User: What chemical problem does this site on a Frankiaceae family 2 glycosyl transferase pose for an 80-residue minibinder?

Target: MAAALTDACIINHNSSEFTELALRTLIRTHQHRIDDGELRITVIDNHSTDEGLDNLRNAVRELPATWERSPWPAADSTVNSHGDVLRAFVQAHEDASHLWFVDADIVFRQPDCLGVMLTDLAARPDLWAVQARFHWLESNHGPGTSLNIWAGRHQRLWAGIGQPPDRPFPGSHKRRCHPACALVANTPTFRRVTDIIGLSAALIISVDERLAGFADTLGLASLAMETHGLHLRWSPFFGQ

Starting binder: MNIVIQKRFNPKTKKKEVEVKLYFPFDNPLSVPVRVPKEIVEIIKSSKSFEELLKNPKIRKFIKKVIKKAKKLLKKLKKK

Structure prediction before any mutation:
């Protein structure tokens, strides 16, 4: 294709002031991509009730972005409606060559982060996604961290089911690929994985009792992509 | 084989549902749904985190039952 089309998604849930900042900095640093028809931005409100919501909605309507509401009813539990909204976004955006998942609390400080991430993703044919490194959010997980979601620290069923005895299930958020700023190739394989297993968080237990762990949003999909020989890469555009 | 527990919206019913499935392996489109007793469904729905679930004795007992069923099913599949 002569030009890539990226559809970006920012999901808002009671973080409306942060979402507005994320949106404005994304546009400011990528205006040329938007003008050239290479980037489309959707802000999806997921049942927010915070004071900044009206300001955010009004801002989106005056900016080169699309305002949407979650297609799902409000959930009784805060666990995992993020993954359901992402799945719906993926399903609704078949025509883009790339999908870009952007958390509401991301601040874009450098011009054209998308261009760097597109280049990184295209550098190898066996990559399905590139996750950006953030100045403030350096992970303890480095490159290849998505695989650590599966491995967890628990080697036995009882250990993985909530034993360590004195602590919450450790490291669930520290050892996984997170869609904080992830650029995904919108391939038939990714779309099939999304359709079959979804993008929601999961508790995963190996029947052989060797491995158990928590996979946050996009984590289960990451494991499925690996079984197709497709890998996640951390973007080096922060000079790490 | 993996046991996967998720809370997801069902696109047809528009309701958030608890799903427990057996996967063989993740790239296989087949999954075997696991019947979940109503009591277990309610515990999973009301849980604030998967870490909280792993501490619940009723959840641990349910998982043990699922593992036994999964091992039995795996033996049947290997005979074919």
């Amino acid at each position: 294709m002569a030009a890539a089309l990226t559809d970006a998604c920012i999901i808002n849930h009671n973080s409306s002031e942060f979402t507005e900042l994320a949106l404005r900095t994304l546009i400011r640093t990528h205006q040329h991509r938007i003008d050239d028809g290479e980037l489309r931005i959707t802000v999806i409100d997921n049942h927010s009730t915070d004071e900044g919501l009206d300001n955010l909605r009004n801002a989106v309507r005056e900016l080169p972005a699309t305002w949407e509401r979650s297609p799902w009813p409000a959930a009784d539990s805060t666990v995992n409606s993020h993954g359901d909204v992402l799945r719906a976004f993926v399903q609704a955006h078949e025509d883009a060559s790339h999908l870009w998942f952007v958390d509401a609390d991301i601040v874009f400080r450098q011009p054209d982060c998308l261009g760097v991430m597109l280049t990184d993703l295209a550098a190898r044919p066996d990559l399905w996604a590139v996750q950006a490194r953030f100045h403030w959010l350096e992970s303890n997980h480095g490159p290849g961290t998505s695989l650590n979601i599966w491995a967890g620290r628990h080697q036995r069923l009882w250990a993985g089911i909530g034993q360590p005895p004195d602590r919450p299930f450790p490291g669930s958020h520290k050892r996984r690929c997170h869609p904080a700023c992830a650029l995904v190739a919108n391939t038939p394989t990714f779309r099939r994985v999304t359709d079959i297993i979804g993008l929601s968080a999961a508790l995963i237990i190996s029947v052989d009792e060797r491995l158990a762990g928590f996979a946050d949003t996009l984590g289960l999909a990451s494991l499925a992509m690996e079984t197709h020989g497709l890998h996640l890469r951390w973007s080096p555009f922060f000079g790490q | 084989m993996n046991i996967v527990i998720q809370k997801r919206f069902n696109p047809k019913t528009k309701k958030k549902e608890v799903e427990v499935k057996l996967y063989f392996p993740f790239d296989n489109p087949l999954s075997v749904p696991v019947r979940v007793p109503k009591e277990i469904v309610e515990i999973i729905k009301s849980s604030k985190s998967f870490e909280e679930l792993l501490k619940n004795p009723k959840i641990r007992k349910f998982i043990k039952k699922v593992i036994k069923k999964a091992k039995k099913l795996l033996k049947k599949l290997k005979k074919k």

Reply: The binder must satisfy the backbone hydrogen bonds of a target strand and cover greasy helix surfaces beside it, while accommodating nearby charges. Its first strand starts out paired with the target's Leu203, Ile205 and Val207. All structures and binding changes here are computed from modelled interfaces, not measured.

User: The first round swaps binder proline 25 to tyrosine and glutamate 51 to lysine. Neither old residue has a steady target contact. Is the variant predicted to bind less well than the starting design?

Reply: No, it is predicted to bind better and becomes the incumbent, the best design so far. Lys51 only grazes target Leu157 and Tyr25 finds no lasting partner, so contacts don't explain the gain.

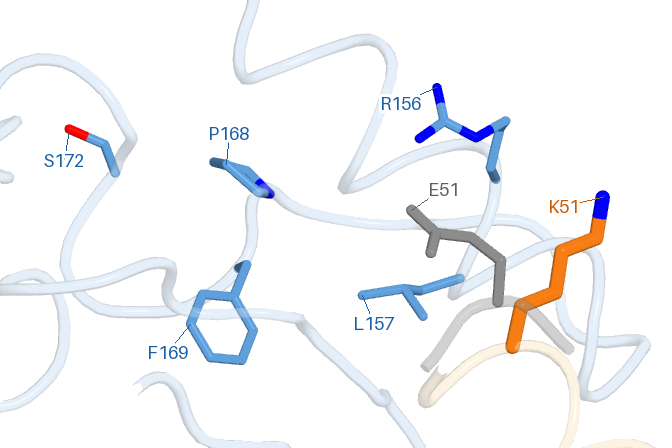
Glutamate 51 to lysine near target Arg156 and Leu157, with the old side chain gray, the new one orange and target residues blue. Only one of the repeated predictions is pictured each time, with dashes for its possible hydrogen bonds; only those that persist from model to model count as bonds in the text.

User: Next come lysine 16 to arginine and phenylalanine 26 to glycine. Lys16 bonds to target Asp84 and Asn80's backbone; Phe26 rests on Leu220, Leu223 and Ala224. Is affinity likely to rise or fall?

Reply: It is predicted to fall, so the incumbent stays. Arg16 loses the salt bridge and hydrogen bond, while Gly26 merely brushes target Thr227 and His228. Either swap could be responsible.

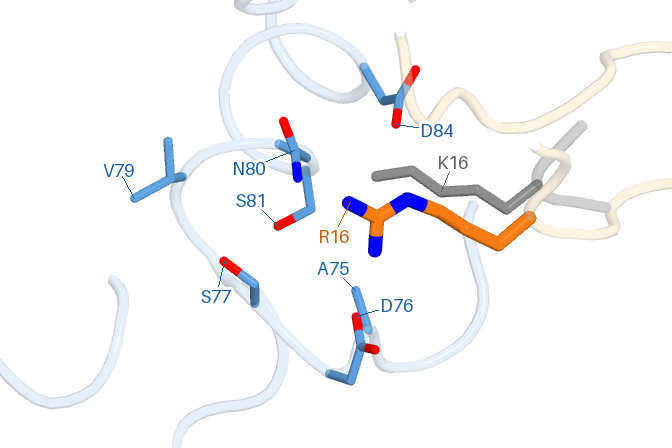
Lysine 16 to arginine beside target Asn80, Ser81 and Asp84.

User: Take isoleucine 5 to threonine, glutamine 6 to tryptophan and asparagine 10 to valine. Ile5 pairs with target Leu203, Gln6 bonds to Ile197's backbone, and Asn10 skims Trp72. True or false: predicted binding stays about equal?

Reply: False; it is predicted to be far worse, and the swaps are dropped. The variant has no reliable modelled placement. Added polarity and bulk may disrupt the pairing strand, but no single swap can be blamed.

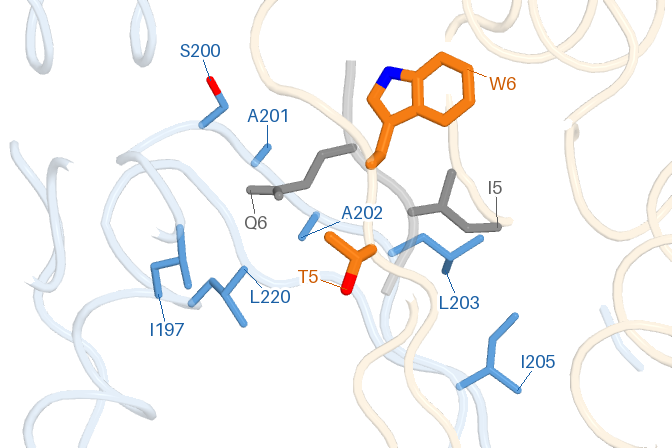
Glutamine 6 to tryptophan and isoleucine 5 to threonine, overlaid on the earlier pose near target Ile197, Ala202 and Leu203.

User: Consider lysine 21 to glutamate, aspartate 27 to threonine and leucine 54 to threonine. Lys21 grazes target Ile196, Asp27 hydrogen-bonds to His228, and Leu54 leans on Leu203. Upgrade or downgrade?

Reply: A large predicted downgrade, and discarded. Thr27's backbone bonds to target Thr227 instead, while Glu21 and Thr54 have no steady partners. Losing both the histidine bond and a hydrophobic contact plausibly contributes.

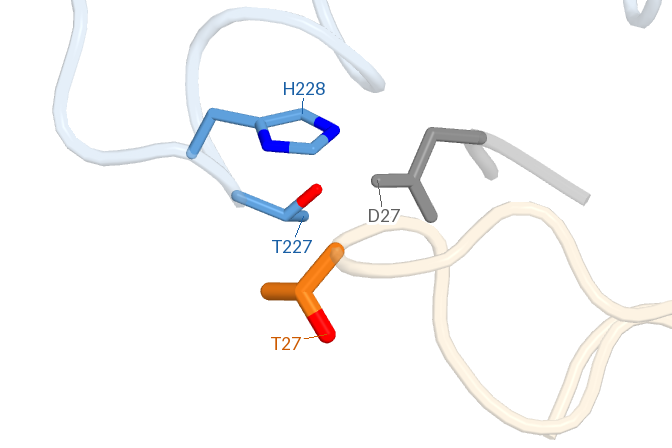
Aspartate 27 to threonine near target Thr227 and His228, with the old binder overlaid on the new pose.

User: Proline 11 to tryptophan comes with proline 29 to tryptophan. Pro11 sits against target Trp72, and Pro29 just reaches Arg192. Does this bind less well?

Reply: No, about as well in the prediction, and the incumbent stands. Trp11 adds target Arg87, Ala88 and a hydrogen bond to Gln91; Trp29 covers Arg192, Val193, Ile196 and His228. More contact need not improve predicted binding.

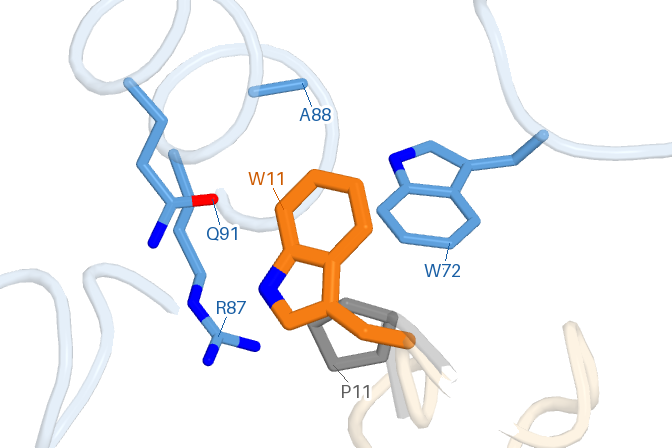
Proline 11 to tryptophan among target Trp72, Arg87, Ala88 and Gln91.

User: Assess lysine 55 to arginine, where the lysine has no lasting target contact. Gain or loss?

Reply: Likely neither; predicted affinity holds, and Lys55 stays. Arginine also finds no partner and keeps the same charge, which probably explains the indifference.

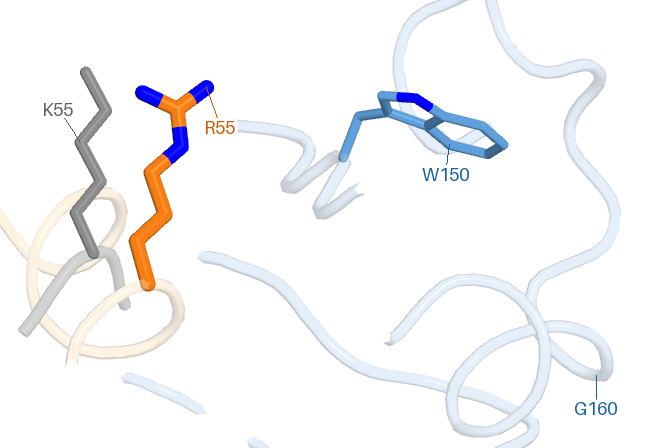
Lysine 55 to arginine, shown with target Trp150 and Gly160.

User: Now lysine 21 to arginine, proline 29 to aspartate and phenylalanine 50 to tyrosine. Lys21 and Pro29 brush target Ile196 and Arg192 respectively; Phe50 lies against Ala201, Ala202, Leu203 and Phe214. The claim is that binding is unchanged. True?

Reply: False; predicted binding improves, and all three swaps enter the incumbent. Asp29 forms a salt bridge with target Arg192, Tyr50 keeps most of the ring's contacts, and Arg21 has no steady partner. The charge pair is a plausible cause, though it isn't isolated.

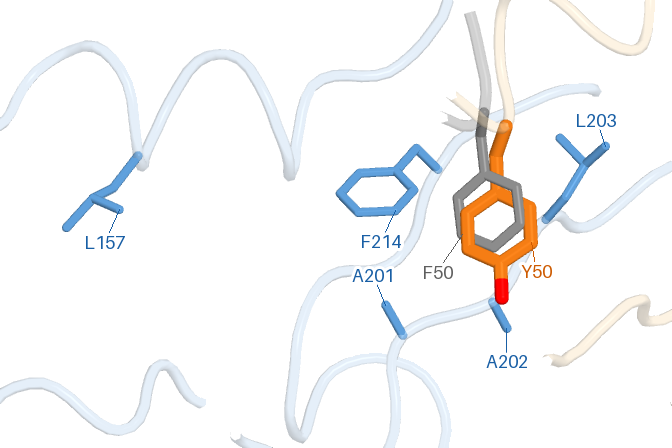
Phenylalanine 50 to tyrosine beside target Ala201, Leu203 and Phe214.

User: Is asparagine 28 to isoleucine an upgrade or a downgrade? Asn28 touches target Ile196 and Ile197 and hydrogen-bonds to His228.

Reply: A predicted upgrade, making a new incumbent. Ile28 nestles against target Arg192, Val193, Ile196, Ile197 and His228, and bonds to that histidine through its own backbone. A branched hydrocarbon probably suits this largely greasy patch better than an amide.

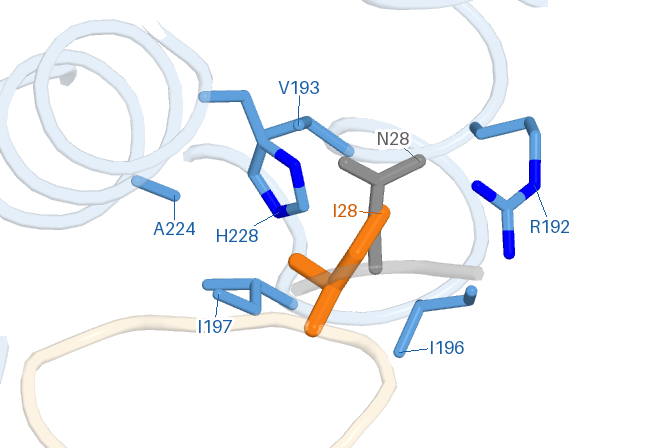
Asparagine 28 to isoleucine among target Val193, Ile196, Ile197 and His228.

User: Try lysine 7 to alanine with phenylalanine 26 to glycine. Lys7 skims target Asn80 and Ser200; Phe26 now covers Ile204, Leu220, Leu223 and Ala224. Does binding weaken?

Reply: Yes, it is predicted to weaken, so neither is kept. Ala7 grazes target Val79 and Ser200, Gly26 only Thr227, and binder Gln6 and Ile28 lose hydrogen bonds. The missing ring is the likelier cause, since Lys7 touched so little.

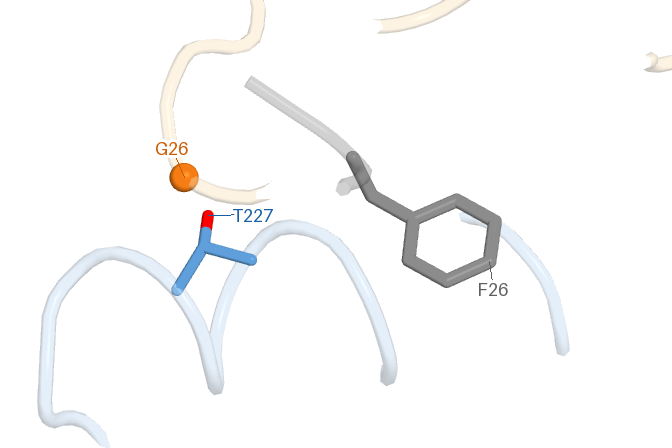
Phenylalanine 26 to glycine near target Thr227, with the old binder overlaid on the new pose.

User: Assess asparagine 2 to glutamate, phenylalanine 26 to glycine and leucine 73 to tyrosine. Asn2 lightly touches target Ile204, Ile205 and Ser206, Phe26 covers its hydrophobic patch, and Leu73 has no steady partner.

Reply: Likely to lose affinity, by the prediction; the incumbent remains. Glu2 settles against target Ile204, Gly26's backbone bonds to Thr227, and Tyr73 gains no contact. These additions apparently cannot replace the ring.

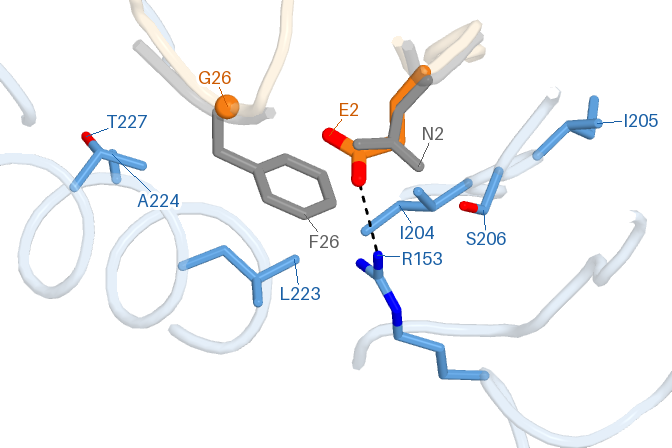
Phenylalanine 26 to glycine and asparagine 2 to glutamate near target Ile204, Leu223 and Thr227.

User: Asparagine 2 to leucine joins serine 47 to alanine. Asn2 skims the target strand, and Ser47 makes no lasting contact. About equal binding: true or false?

Reply: False; the variant is predicted to bind far worse and is set aside. Leu2 meets target Ile204 and Ser206, while Ala47 has no partner. Binder Ile3, Gln6 and Phe26 lose some packing, but the contacts don't explain so large a drop.

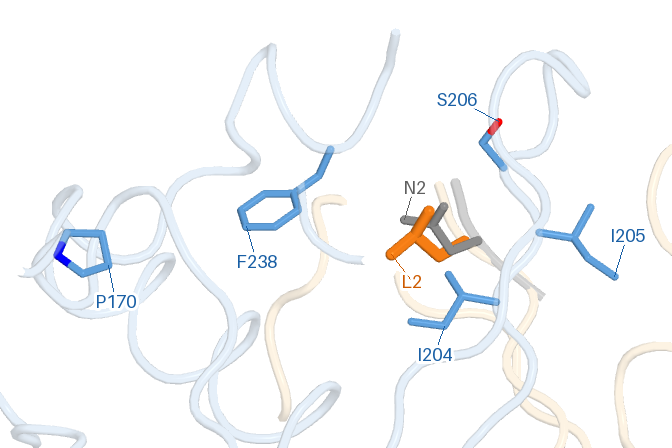
Asparagine 2 to leucine beside target Ile204, Ile205 and Ser206.

User: What about lysine 7 to alanine alone, given its light touch on target Asn80 and Ser200? Upgrade or downgrade?

Reply: Neither; it is a predicted sideways move, and Lys7 stays. Ala7 just brushes target Val79. The lysine seems to contribute little, which points to Gly26 in their earlier pairing.

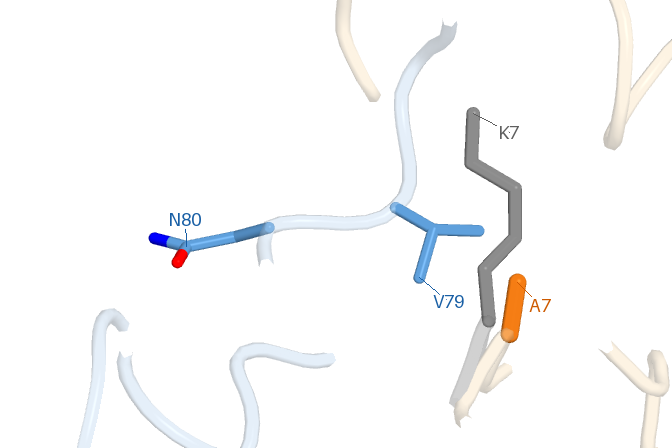
Lysine 7 to alanine near target Val79 and Asn80.

User: And phenylalanine 26 to glycine alone, removing the ring from target Ile204, Leu220, Leu223 and Ala224? Does that bind less well?

Reply: Yes, less well in the prediction, so Phe26 stays. Gly26's backbone bonds to target Thr227, but binder Gln6 leaves Leu220 and Ile28 loses its bond to His228. The ring probably both buries hydrophobic surface and steadies its loop.

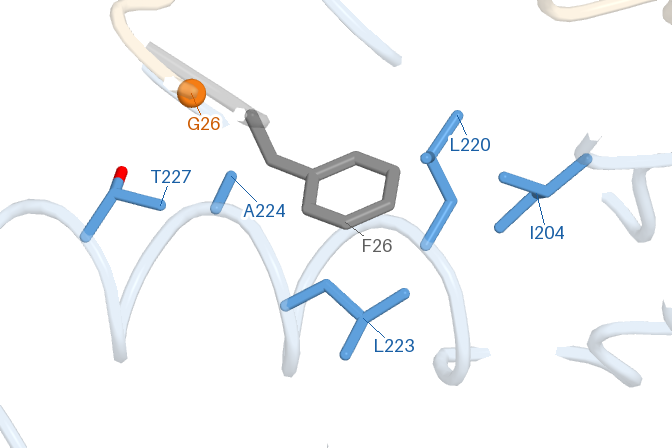
Phenylalanine 26 to glycine beside target Ile204, Leu220, Leu223 and Ala224.

User: Assess phenylalanine 9 to arginine. Phe9 lies against target Trp72, Pro73, Ala75 and Asp84, with its backbone bonded to Asp84.

Reply: Predicted affinity roughly holds, and the incumbent is unchanged. Arg9 retains the Trp72 and Asp84 contacts and hydrogen-bonds to target Pro73's backbone. Its long side chain can apparently substitute for the ring.

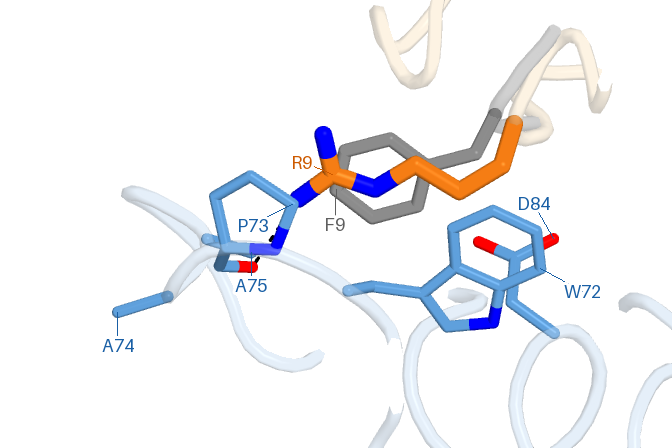
Phenylalanine 9 to arginine near target Trp72, Pro73 and Asp84.

User: Take asparagine 2 to aspartate, phenylalanine 9 to tryptophan and isoleucine 63 to alanine. Asn2 skims the target strand, Phe9 sits by Trp72, and Ile63 touches Trp158 and Ile205. Is it true that binding stays about equal?

Reply: No, it is predicted to be far worse, and the swaps are dropped. Asp2 gains a salt bridge with target Arg167 and Trp9 keeps most contacts, but Ala63 loses Trp158. Shrinking that helix residue may loosen the interface, though the other swaps could share responsibility.

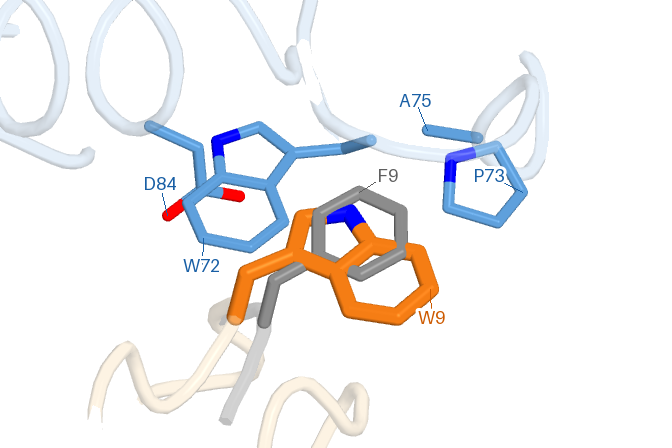
Phenylalanine 9 to tryptophan beside target Trp72, Pro73 and Asp84.

User: Which design comes out best overall?

Reply: The incumbent from round eight, predicted to bind far better than the start. It carries Arg21, Tyr25, Ile28, Asp29, Tyr50 and Lys51.

Final binder: MNIVIQKRFNPKTKKKEVEVRLYFYFDIDLSVPVRVPKEIVEIIKSSKSYKELLKNPKIRKFIKKVIKKAKKLLKKLKKK

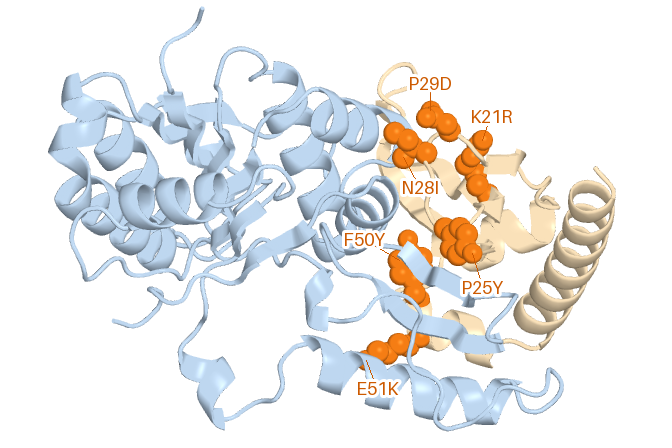
The final complex, with the target pale blue, the binder pale orange and side chains that differ from the start as orange spheres.

User: What does this target want from a binder?

Reply: The predictions favor a strand whose Met1, Ile3 and Ile5 pair with target Val207, Ile205 and Leu203, while binder Gln6 bonds to the target backbone at Ile197. The clearest side-chain evidence supports binder Phe26 over target Leu220, Leu223 and Ala224, and a branched hydrophobe at binder position 28 against target Val193, Ile196 and Ile197.

With less certainty, they favor an aromatic at binder position 50, sizeable hydrophobes at 54 and 63, and salt bridges from binder Lys16 to target Asp84 and binder Asp29 to target Arg192. Binder positions 7, 9 and 55 tolerate the single swaps tried.

They argue against glycine at 26 and suggest caution with binder positions 2, 5, 6 and 27, whose swaps appear only in losing combinations. Bulk added simply to touch more of the target brings no assured gain in predicted affinity.